# Fitting a minibinder to the helices of FliS

A binder for this site faces a chemical problem: it must cover exposed leucines and aromatic rings while accommodating the charged side chains that lie among them. The target is the flagellar secretion chaperone FliS from Phycisphaerae, and the binder is a 64-residue protein with three helices.

Target sequence: MNQQAAENYLKIKVFTATPEQLQMMLYDGAIRFSEQARTALANRNYEQSYNLISRAQKIIAELSCGLKHDLSPELCGRLAALYNYVYRKLIEANVDRRVESLDEALAILRYQRETWAMLLDKLGREKAKAAAAGLDLPEPDGRMEASISMQG

Starting binder: MSDKDKTAEERLAEIADRYDNRPVTVAELYEFRRENGGELPYKPDSLREVYRLAYLSEDDEDDD

Modelled complex:
């Protein structure tokens, strides 16, 4: 019923998000779908578990497709391999109907998400510290350009 | 040497060593950013893909 309003809100949120925030949104979605799939699988709701796993897999594929290998083939290759491992664990959860495979995928996703969150927090603190050292001004209207968001 | 970071990282490191799938650390990502002029290794191909993935929690089957 209110899908259109939620759709417009998400469009605005995605449009104004930095690539790092977009990546965090994707991680959060993959984790959420995997957690919901875990609950569904534990309750033997196999159709629901399958659908939720499929949604997580689509997110993993997007994360992998968005890797900028030309900047660093080595690091991006490691990230791609990690995403492939997660993708395989999601397949195993469907095929073997084993909650353990979801837990293994979730462990990797949660750790890597935490790594990204810690990095972004560190960068935000460095930016805020530099700004405070250079000024006393309160931030202007909202967070248009004052945040660590990428300008595109 | 905070034990919180070491504990979580140690557990994942044991899994990664066994399967040679070590997660990328904060330090590695920070270094990558420094070496690449502030860029990070991810950029979406399409904002529409991200938007679809975040938005289409229930109607993915209607499209097809």
């Amino acid at each position: 019923m209110n899908q259109q309003a939620a759709e417009n809100y998400l469009k605005i949120k995605v449009f104004t998000a930095t690539p790092e925030q977009l990546q965090m949104m994707l991680y959060d979605g993959a984790i959420r779908f995997s957690e919901q799939a875990r609950t569904a699988l534990a309750n033997r709701n196999y159709e629901q578990s399958y659908n939720l796993i499929s949604r997580a897999q689509k997110i993993i594929a997007e994360l992998s497709c968005g890797l900028k290998h030309d900047l660093s083939p080595e690091l991006c290759g490691r990230l791609a391999a990690l995403y492939n491992y997660v993708y395989r664990k999601l397949i195993e959860a469907n095929v073997d109907r084993r909650v353990e495979s979801l837990d293994e995928a979730l462990a990797i996703l949660r750790y890597q998400r935490e790594t990204w969150a810690m990095l972004l927090d560190k960068l935000g603190r460095e930016k805020a510290k530099a700004a405070a050292a250079g000024l006393d001004l309160p931030e202007p209207d909202g967070r248009m350009e004052a945040s660590i968001s990428m300008q595109g | 040497m905070s034990d919180k970071d070491k504990t979580a990282e140690e557990r994942l490191a044991e899994i990664a060593d066994r399967y040679d799938n070590r997660p990328v650390t904060v330090a590695e990502l920070y270094e990558f950013r420094r070496e690449n002029g502030g860029e990070l290794p991810y950029k979406p191909d399409s904002l529409r893909e991200v938007y679809r993935l975040a938005y289409l929690s229930e109607d993915d089957e209607d499209d097809d």

All structures and outcomes here are computed, and none has been checked by experiment.

At the start, the binder's first helix lies against target Ile108 and Tyr111, and its second against target Trp116 and Leu119. A loop then passes target Gly66 and Lys68, and the third helix covers target Val14, Leu22 and Leu26.

Each step mutates the incumbent, the best design so far, and mutations carry forward only if the variant replaces it. Mutated residues always belong to the binder, and their contact partners to FliS.

## 1. V24E + E58T

Loop residue Val24 rests against Leu75, Arg78 and Leu79, and its backbone hydrogen-bonds to Gln112. Glu58, in the tail, grazes Arg55.

The variant ranks far worse, and no reliable binding mode emerges. Placing a carboxylate between leucines is the likely cost, although the two mutations are not separated.

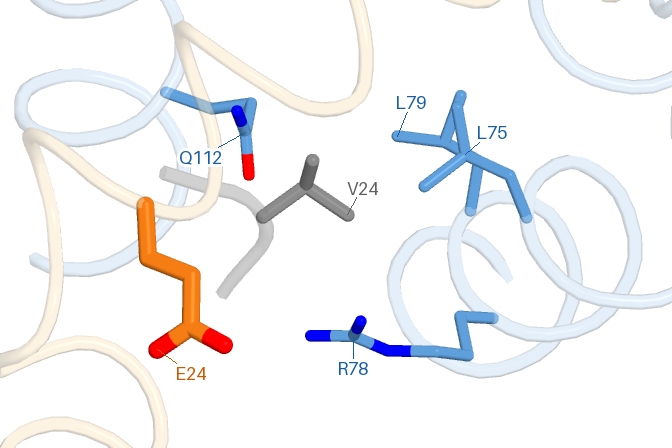
V24E is laid onto the earlier pose near target Leu75, Arg78 and Leu79, with the old side chain gray, the new one orange and target residues blue. The close-ups each come from a single predicted structure, whose polar contacts are dashed; the text goes by what most predictions agree on, which may be fewer bonds.

## 2. L56Y

Leu56, at the end of helix 3, makes only glancing contact with Arg55.

Predicted affinity is about the same, so the incumbent stays. Tyrosine reaches Phe33 and Arg55, but extra contact at this edge appears to be worth little.

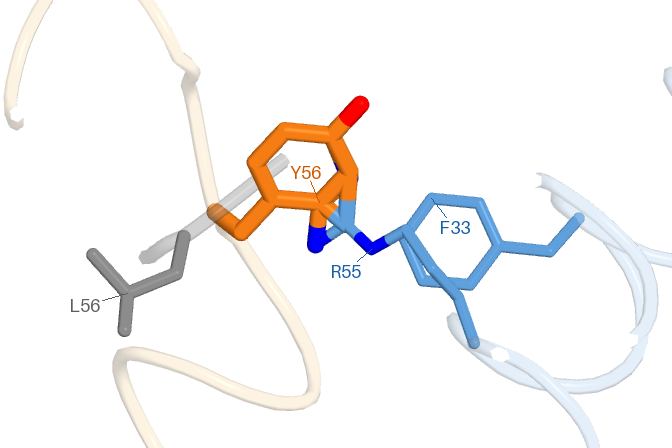
L56Y is shown with target Phe33 and Arg55.

## 3. Y42F

Tyr42, in the loop before helix 3, touches Gln23, Leu63 and Gly66 and hydrogen-bonds to Glu62.

This mutation is expected to reduce affinity, and the binder's placement becomes uncertain. Only the hydroxyl is removed, which suggests that the site prefers a ring able to form hydrogen bonds.

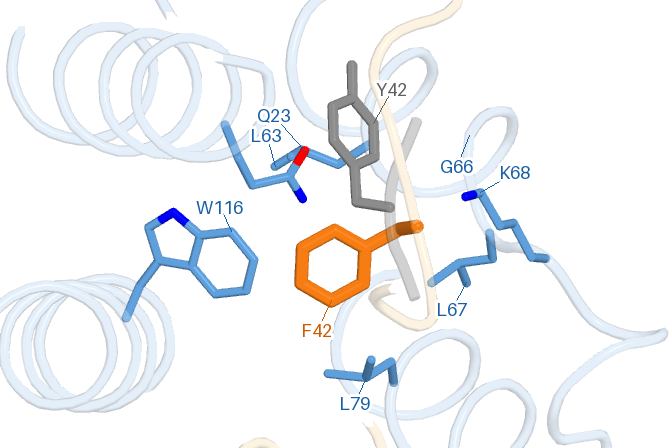
Y42F appears among target Gln23, Leu63, Gly66 and Trp116.

## 4. N21S + E49K

Loop residue Asn21 brushes Ala81 and Leu82, while Glu49 in helix 3 just reaches Glu62.

The ranking hardly moves, and neither mutation is kept. Ser21 hydrogen-bonds to the Arg78 backbone, and Lys49 forms a salt bridge with Glu62. These polar pairings may only repay the cost of shedding water.

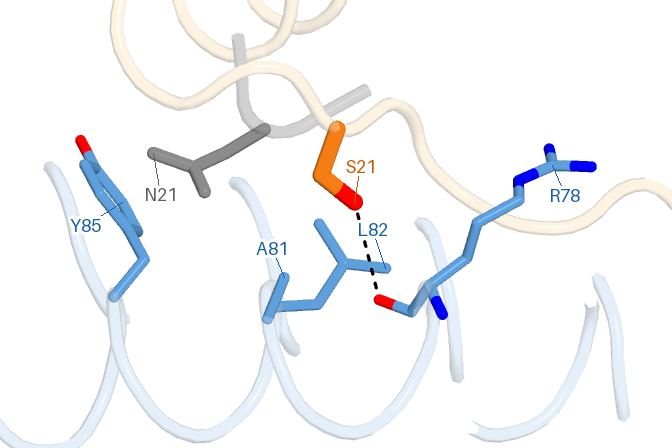
N21S is drawn beside target Arg78, Ala81, Leu82 and Tyr85.

## 5. Y19V

Tyr19, in helix 1, has no lasting contact with FliS.

Predicted affinity is higher, and the variant becomes the incumbent. Val19 settles against Tyr85 and Ile108. Binder Ile15 gains target Tyr111 and binder Arg11 pairs with target Glu114, though binder Val24 loses its hydrogen bond. The smaller side chain probably lets the whole helix sit more snugly.

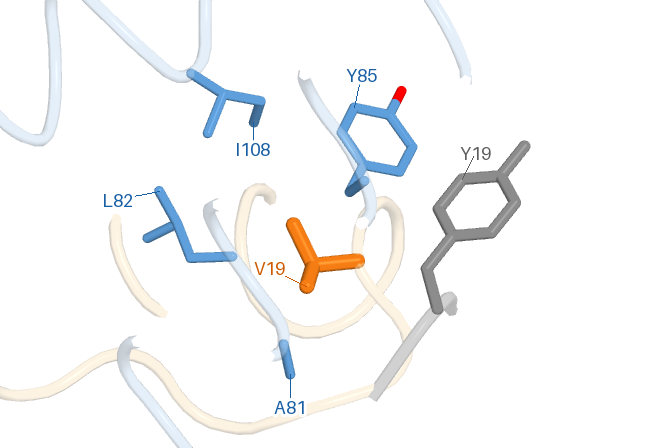
Y19V is shown near target Tyr85 and Ile108, with the old binder laid onto the new pose.

## 6. E28F + L53I

Glu28 in helix 2 forms a salt bridge with Arg78. Leu53 in helix 3 lies against Leu26, Lys58 and Glu62.

The pair ranks far lower and yields no dependable complex. Phenylalanine cannot keep the salt bridge, and isoleucine, branched near the backbone, suits a helix less well than leucine. Either could be responsible.

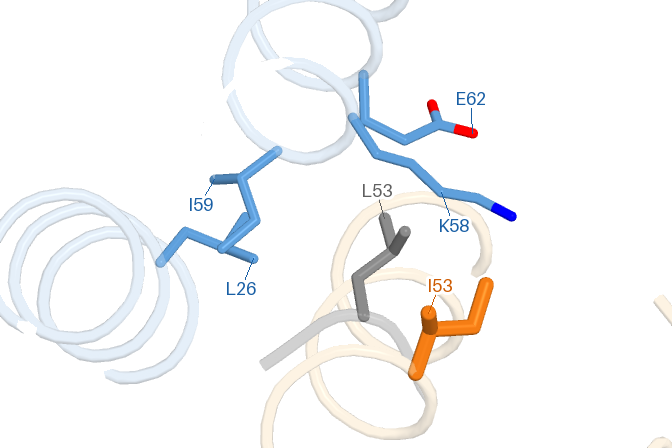
L53I appears with target Leu26, Lys58, Ile59 and Glu62.

## 7. R11Q + Y55F

Arg11 in helix 1 pairs with Glu114, and Tyr55 in helix 3 contacts Leu10 and Met25.

Predicted affinity is lower. Gln11 touches Tyr111 but forms no salt bridge, while Phe55 retains only Leu10. Both the missing charge and the missing hydroxyl are plausible causes.

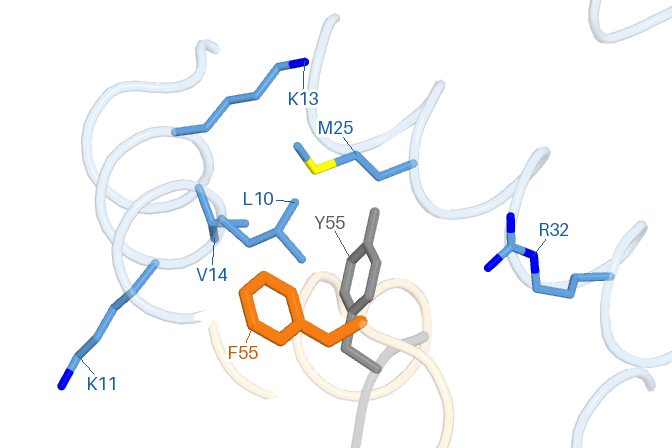
Y55F is drawn near target Leu10, Val14 and Met25.

## 8. E49R + L53F

In helix 3, Glu49 sits near the similarly charged Glu62, and Leu53 meets Leu26, Lys58 and Glu62.

This variant ranks far worse and cannot be placed with confidence. Since a positive charge at position 49 is tolerated in step 4, crowding by the phenyl ring is the likelier explanation, though arginine may contribute.

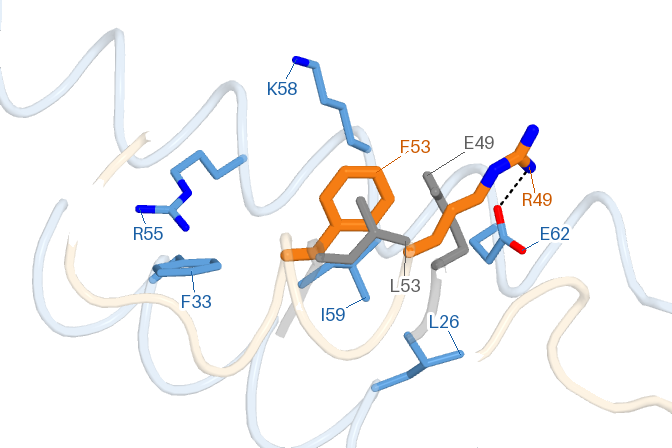
E49R + L53F is shown with target Leu26, Lys58, Ile59 and Glu62.

## 9. I15H

Ile15, in helix 1, leans on Ile108 and Tyr111.

The result is roughly a tie, and the incumbent stays. The pose shifts: the His15 backbone hydrogen-bonds to Asn84, and that of binder Ala16 to target Arg88. Meanwhile binder Arg11 loses its salt bridge and binder Val19 leaves target Ile108. One set of contacts seems to be traded for another.

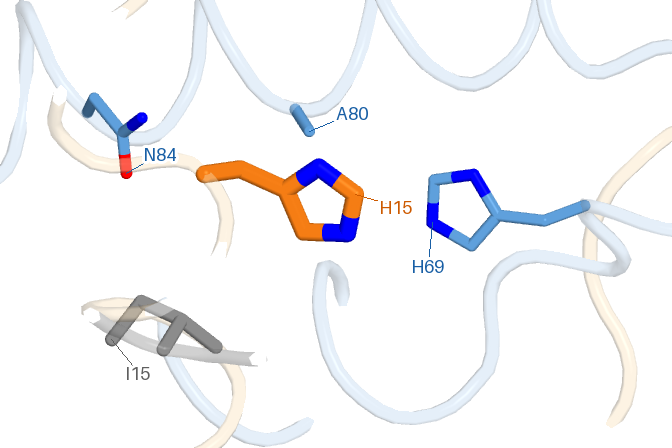
I15H appears near target His69, Ala80 and Asn84, with the old binder laid onto the new pose.

## 10. E28Y + E39I + L56E

Glu28 and loop residue Glu39 form salt bridges with Arg78 and Lys68, respectively. Leu56 touches Glu7, and its backbone hydrogen-bonds to Arg55.

Together these mutations are expected to reduce affinity sharply, and the modelled arrangement is unreliable. As in step 6, an aromatic ring replaces the acid facing target Arg78. That hints that the charge matters, but neither step isolates it.

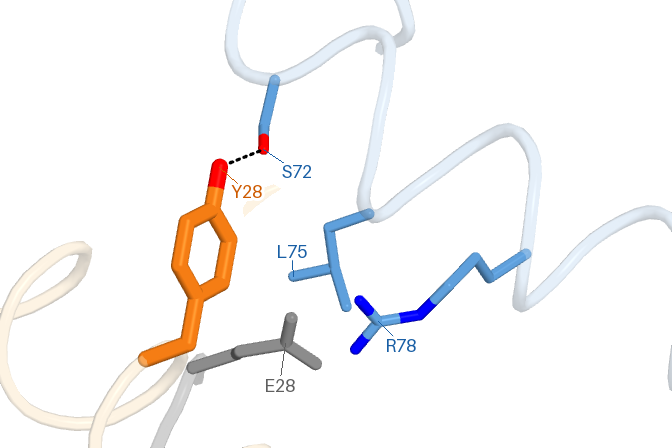
E28Y is drawn with target Ser72, Leu75 and Arg78.

## 11. I15V + V24P

Ile15 contacts Ile108 and Tyr111, while Val24 covers Leu75, Arg78 and Leu79.

The variant ranks higher, and both mutations carry forward. Each new residue keeps the same partners. Binder Pro23 gains target Leu82, while binder Tyr30 loses its hydrogen bond to target Glu126. These contacts explain little. Proline may stiffen the loop in its bound shape, but Val15 could also be responsible.

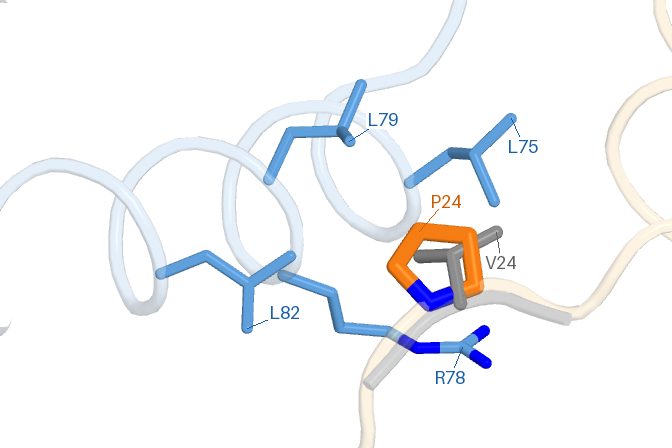
V24P is shown against target Leu75, Arg78, Leu79 and Leu82.

## 12. L56F

Leu56 now meets FliS through a backbone hydrogen bond to Arg55.

Predicted affinity is essentially unchanged, and leucine stays. Phe56 finds no steady partner, which again suggests that a ring here has little to offer.

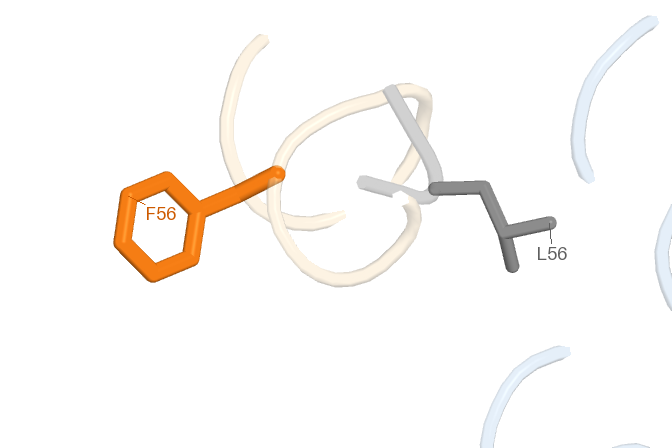
L56F is shown with the old binder laid onto the new pose and no target residue near enough to draw.

## 13. L29F

Leu29, in helix 2, rests on Trp116.

The variant ranks about level with the incumbent and is not kept. Phe29 reaches Leu75, Leu79, Thr115 and Leu119 as well as Trp116. The ring evidently fits, and the contacts do not explain why it brings no gain.

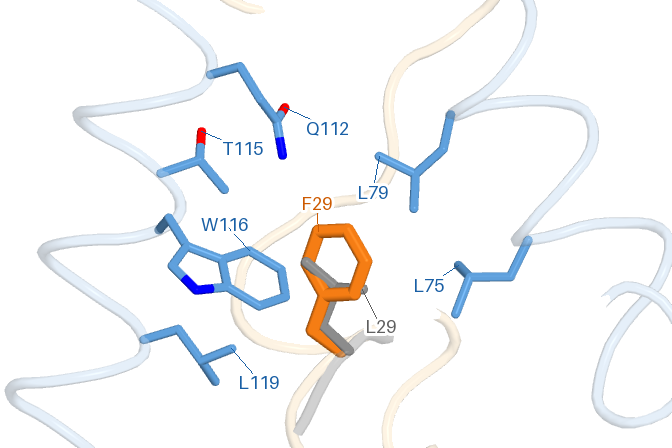
L29F appears among target Leu75, Leu79, Trp116 and Leu119.

## 14. E39M + Y42H + E58N

All three positions lie outside the helices. Glu39 now skims Leu71, Tyr42 touches Gln23 and Gly66, and Glu58 has no regular partner.

Little change in affinity is predicted, so the incumbent remains. Met39 lies against Leu71, and Asn58 stays free. His42 hydrogen-bonds to Gln23 and Tyr83 amid Leu63, Leu67, Leu79 and Trp116, consistent with the preference for a polar ring inferred in step 3.

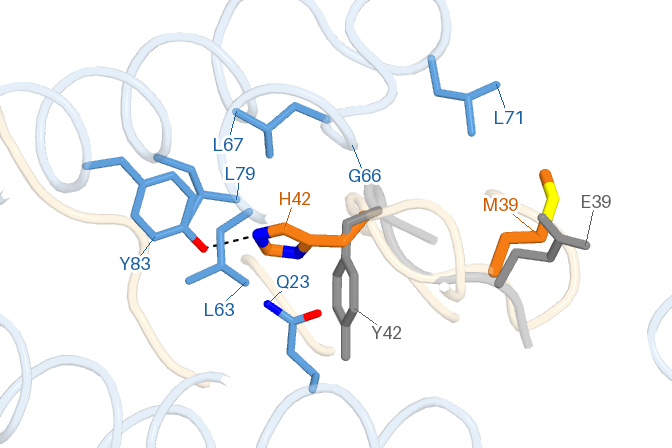
E39M + Y42H is drawn with target Gln23, Leu71 and Tyr83.

## 15. P24A + L29F + K43F

Pro24 covers Leu75, Arg78 and Leu79, and Leu29 meets Trp116. Loop residue Lys43 lies along Lys68 and shares a backbone hydrogen bond with Gly66.

The combination ranks far lower, with no trustworthy pose. L29F alone is neutral, so suspicion falls on the more flexible alanine, the ring at position 43, or an interplay among the three.

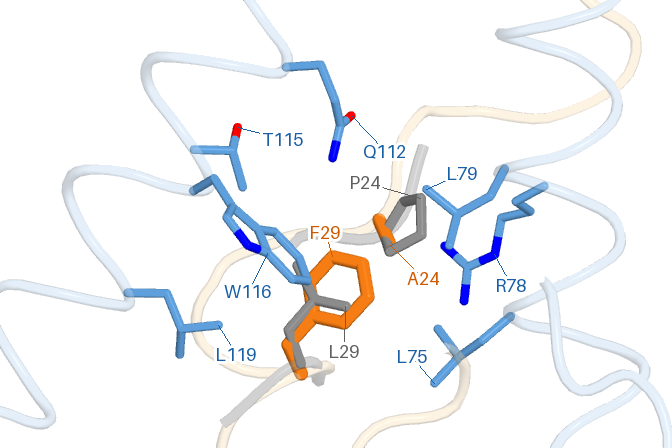
P24A + L29F is shown near target Leu75, Arg78, Leu79 and Trp116.

## 16. K43S + V50A + Y51V

Lys43 still meets Gly66 and Lys68. In helix 3, Val50 touches Val14 and Leu26, and Tyr51 touches Leu10, Lys11 and Val14.

This variant ranks better and takes over as incumbent. Ser43 keeps the backbone bond to Gly66, Ala50 meets Leu26 and Glu62, and Val51 fits against Val14, Leu22 and Leu26. Binder Tyr42 also gains a hydrogen bond to target Tyr83. Smaller side chains may let the loop and helix seat better, though no single mutation can take the credit.

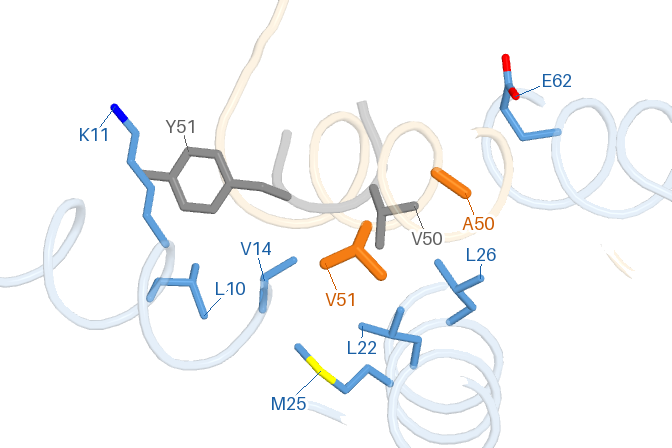
V50A + Y51V appears with target Val14, Leu22, Leu26 and Glu62.

## 17. V15M + E28D + R33L

Val15 contacts Ile108 and Tyr111. In helix 2, Glu28 pairs with Arg78, while Arg33 touches Leu123 and forms a salt bridge with Glu20.

Predicted affinity is lower. Met15 and Asp28 keep their predecessors' partners, but Leu33 touches only Leu119. The lost salt bridge is a plausible cause, although the longer methionine or shorter acid may also disturb the fit.

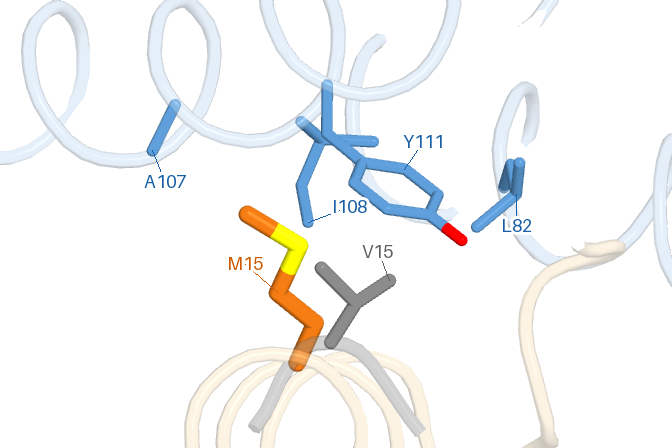
V15M is drawn beside target Leu82, Ala107, Ile108 and Tyr111.

## What FliS wants from a binder

The best design comes from step 16. It carries I15V + Y19V + V24P + K43S + V50A + Y51V and ranks far better than the start, with a confidently predicted interface.

Final binder: MSDKDKTAEERLAEVADRVDNRPPTVAELYEFRRENGGELPYSPDSLREAVRLAYLSEDDEDDD

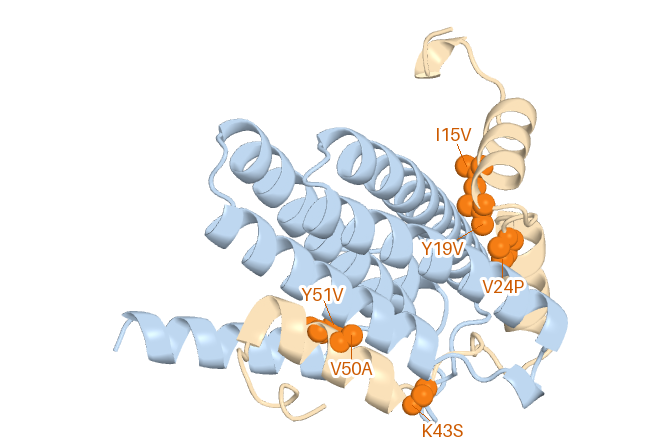
The final complex shows FliS in pale blue and the binder in pale orange, with side chains that differ from the start as orange spheres.

The predictions favor compact nonpolar side chains on the target's hydrophobic patches: binder Val15 and Val19 near target Ile108, binder Pro24 on target Leu75 and Leu79, and binder Ala50 and Val51 over target Leu26. In helix 2, binder Val26, Leu29 and Tyr30 cover the region around target Trp116 and Leu119. Binder position 42 appears to need a ring that can hydrogen-bond, flanked by backbone bonds to target Gly66 and Lys68.

They also favor keeping binder Arg11, Glu28 and Arg33 opposite target Glu114, Arg78 and Glu20, respectively, and avoiding a charge at binder position 24, a ring at 43 or a replacement for Leu53. That evidence comes from combined mutations, so it is less certain. Larger rings at binder positions 29 and 56 bring no predicted gain, even when they touch more of the target.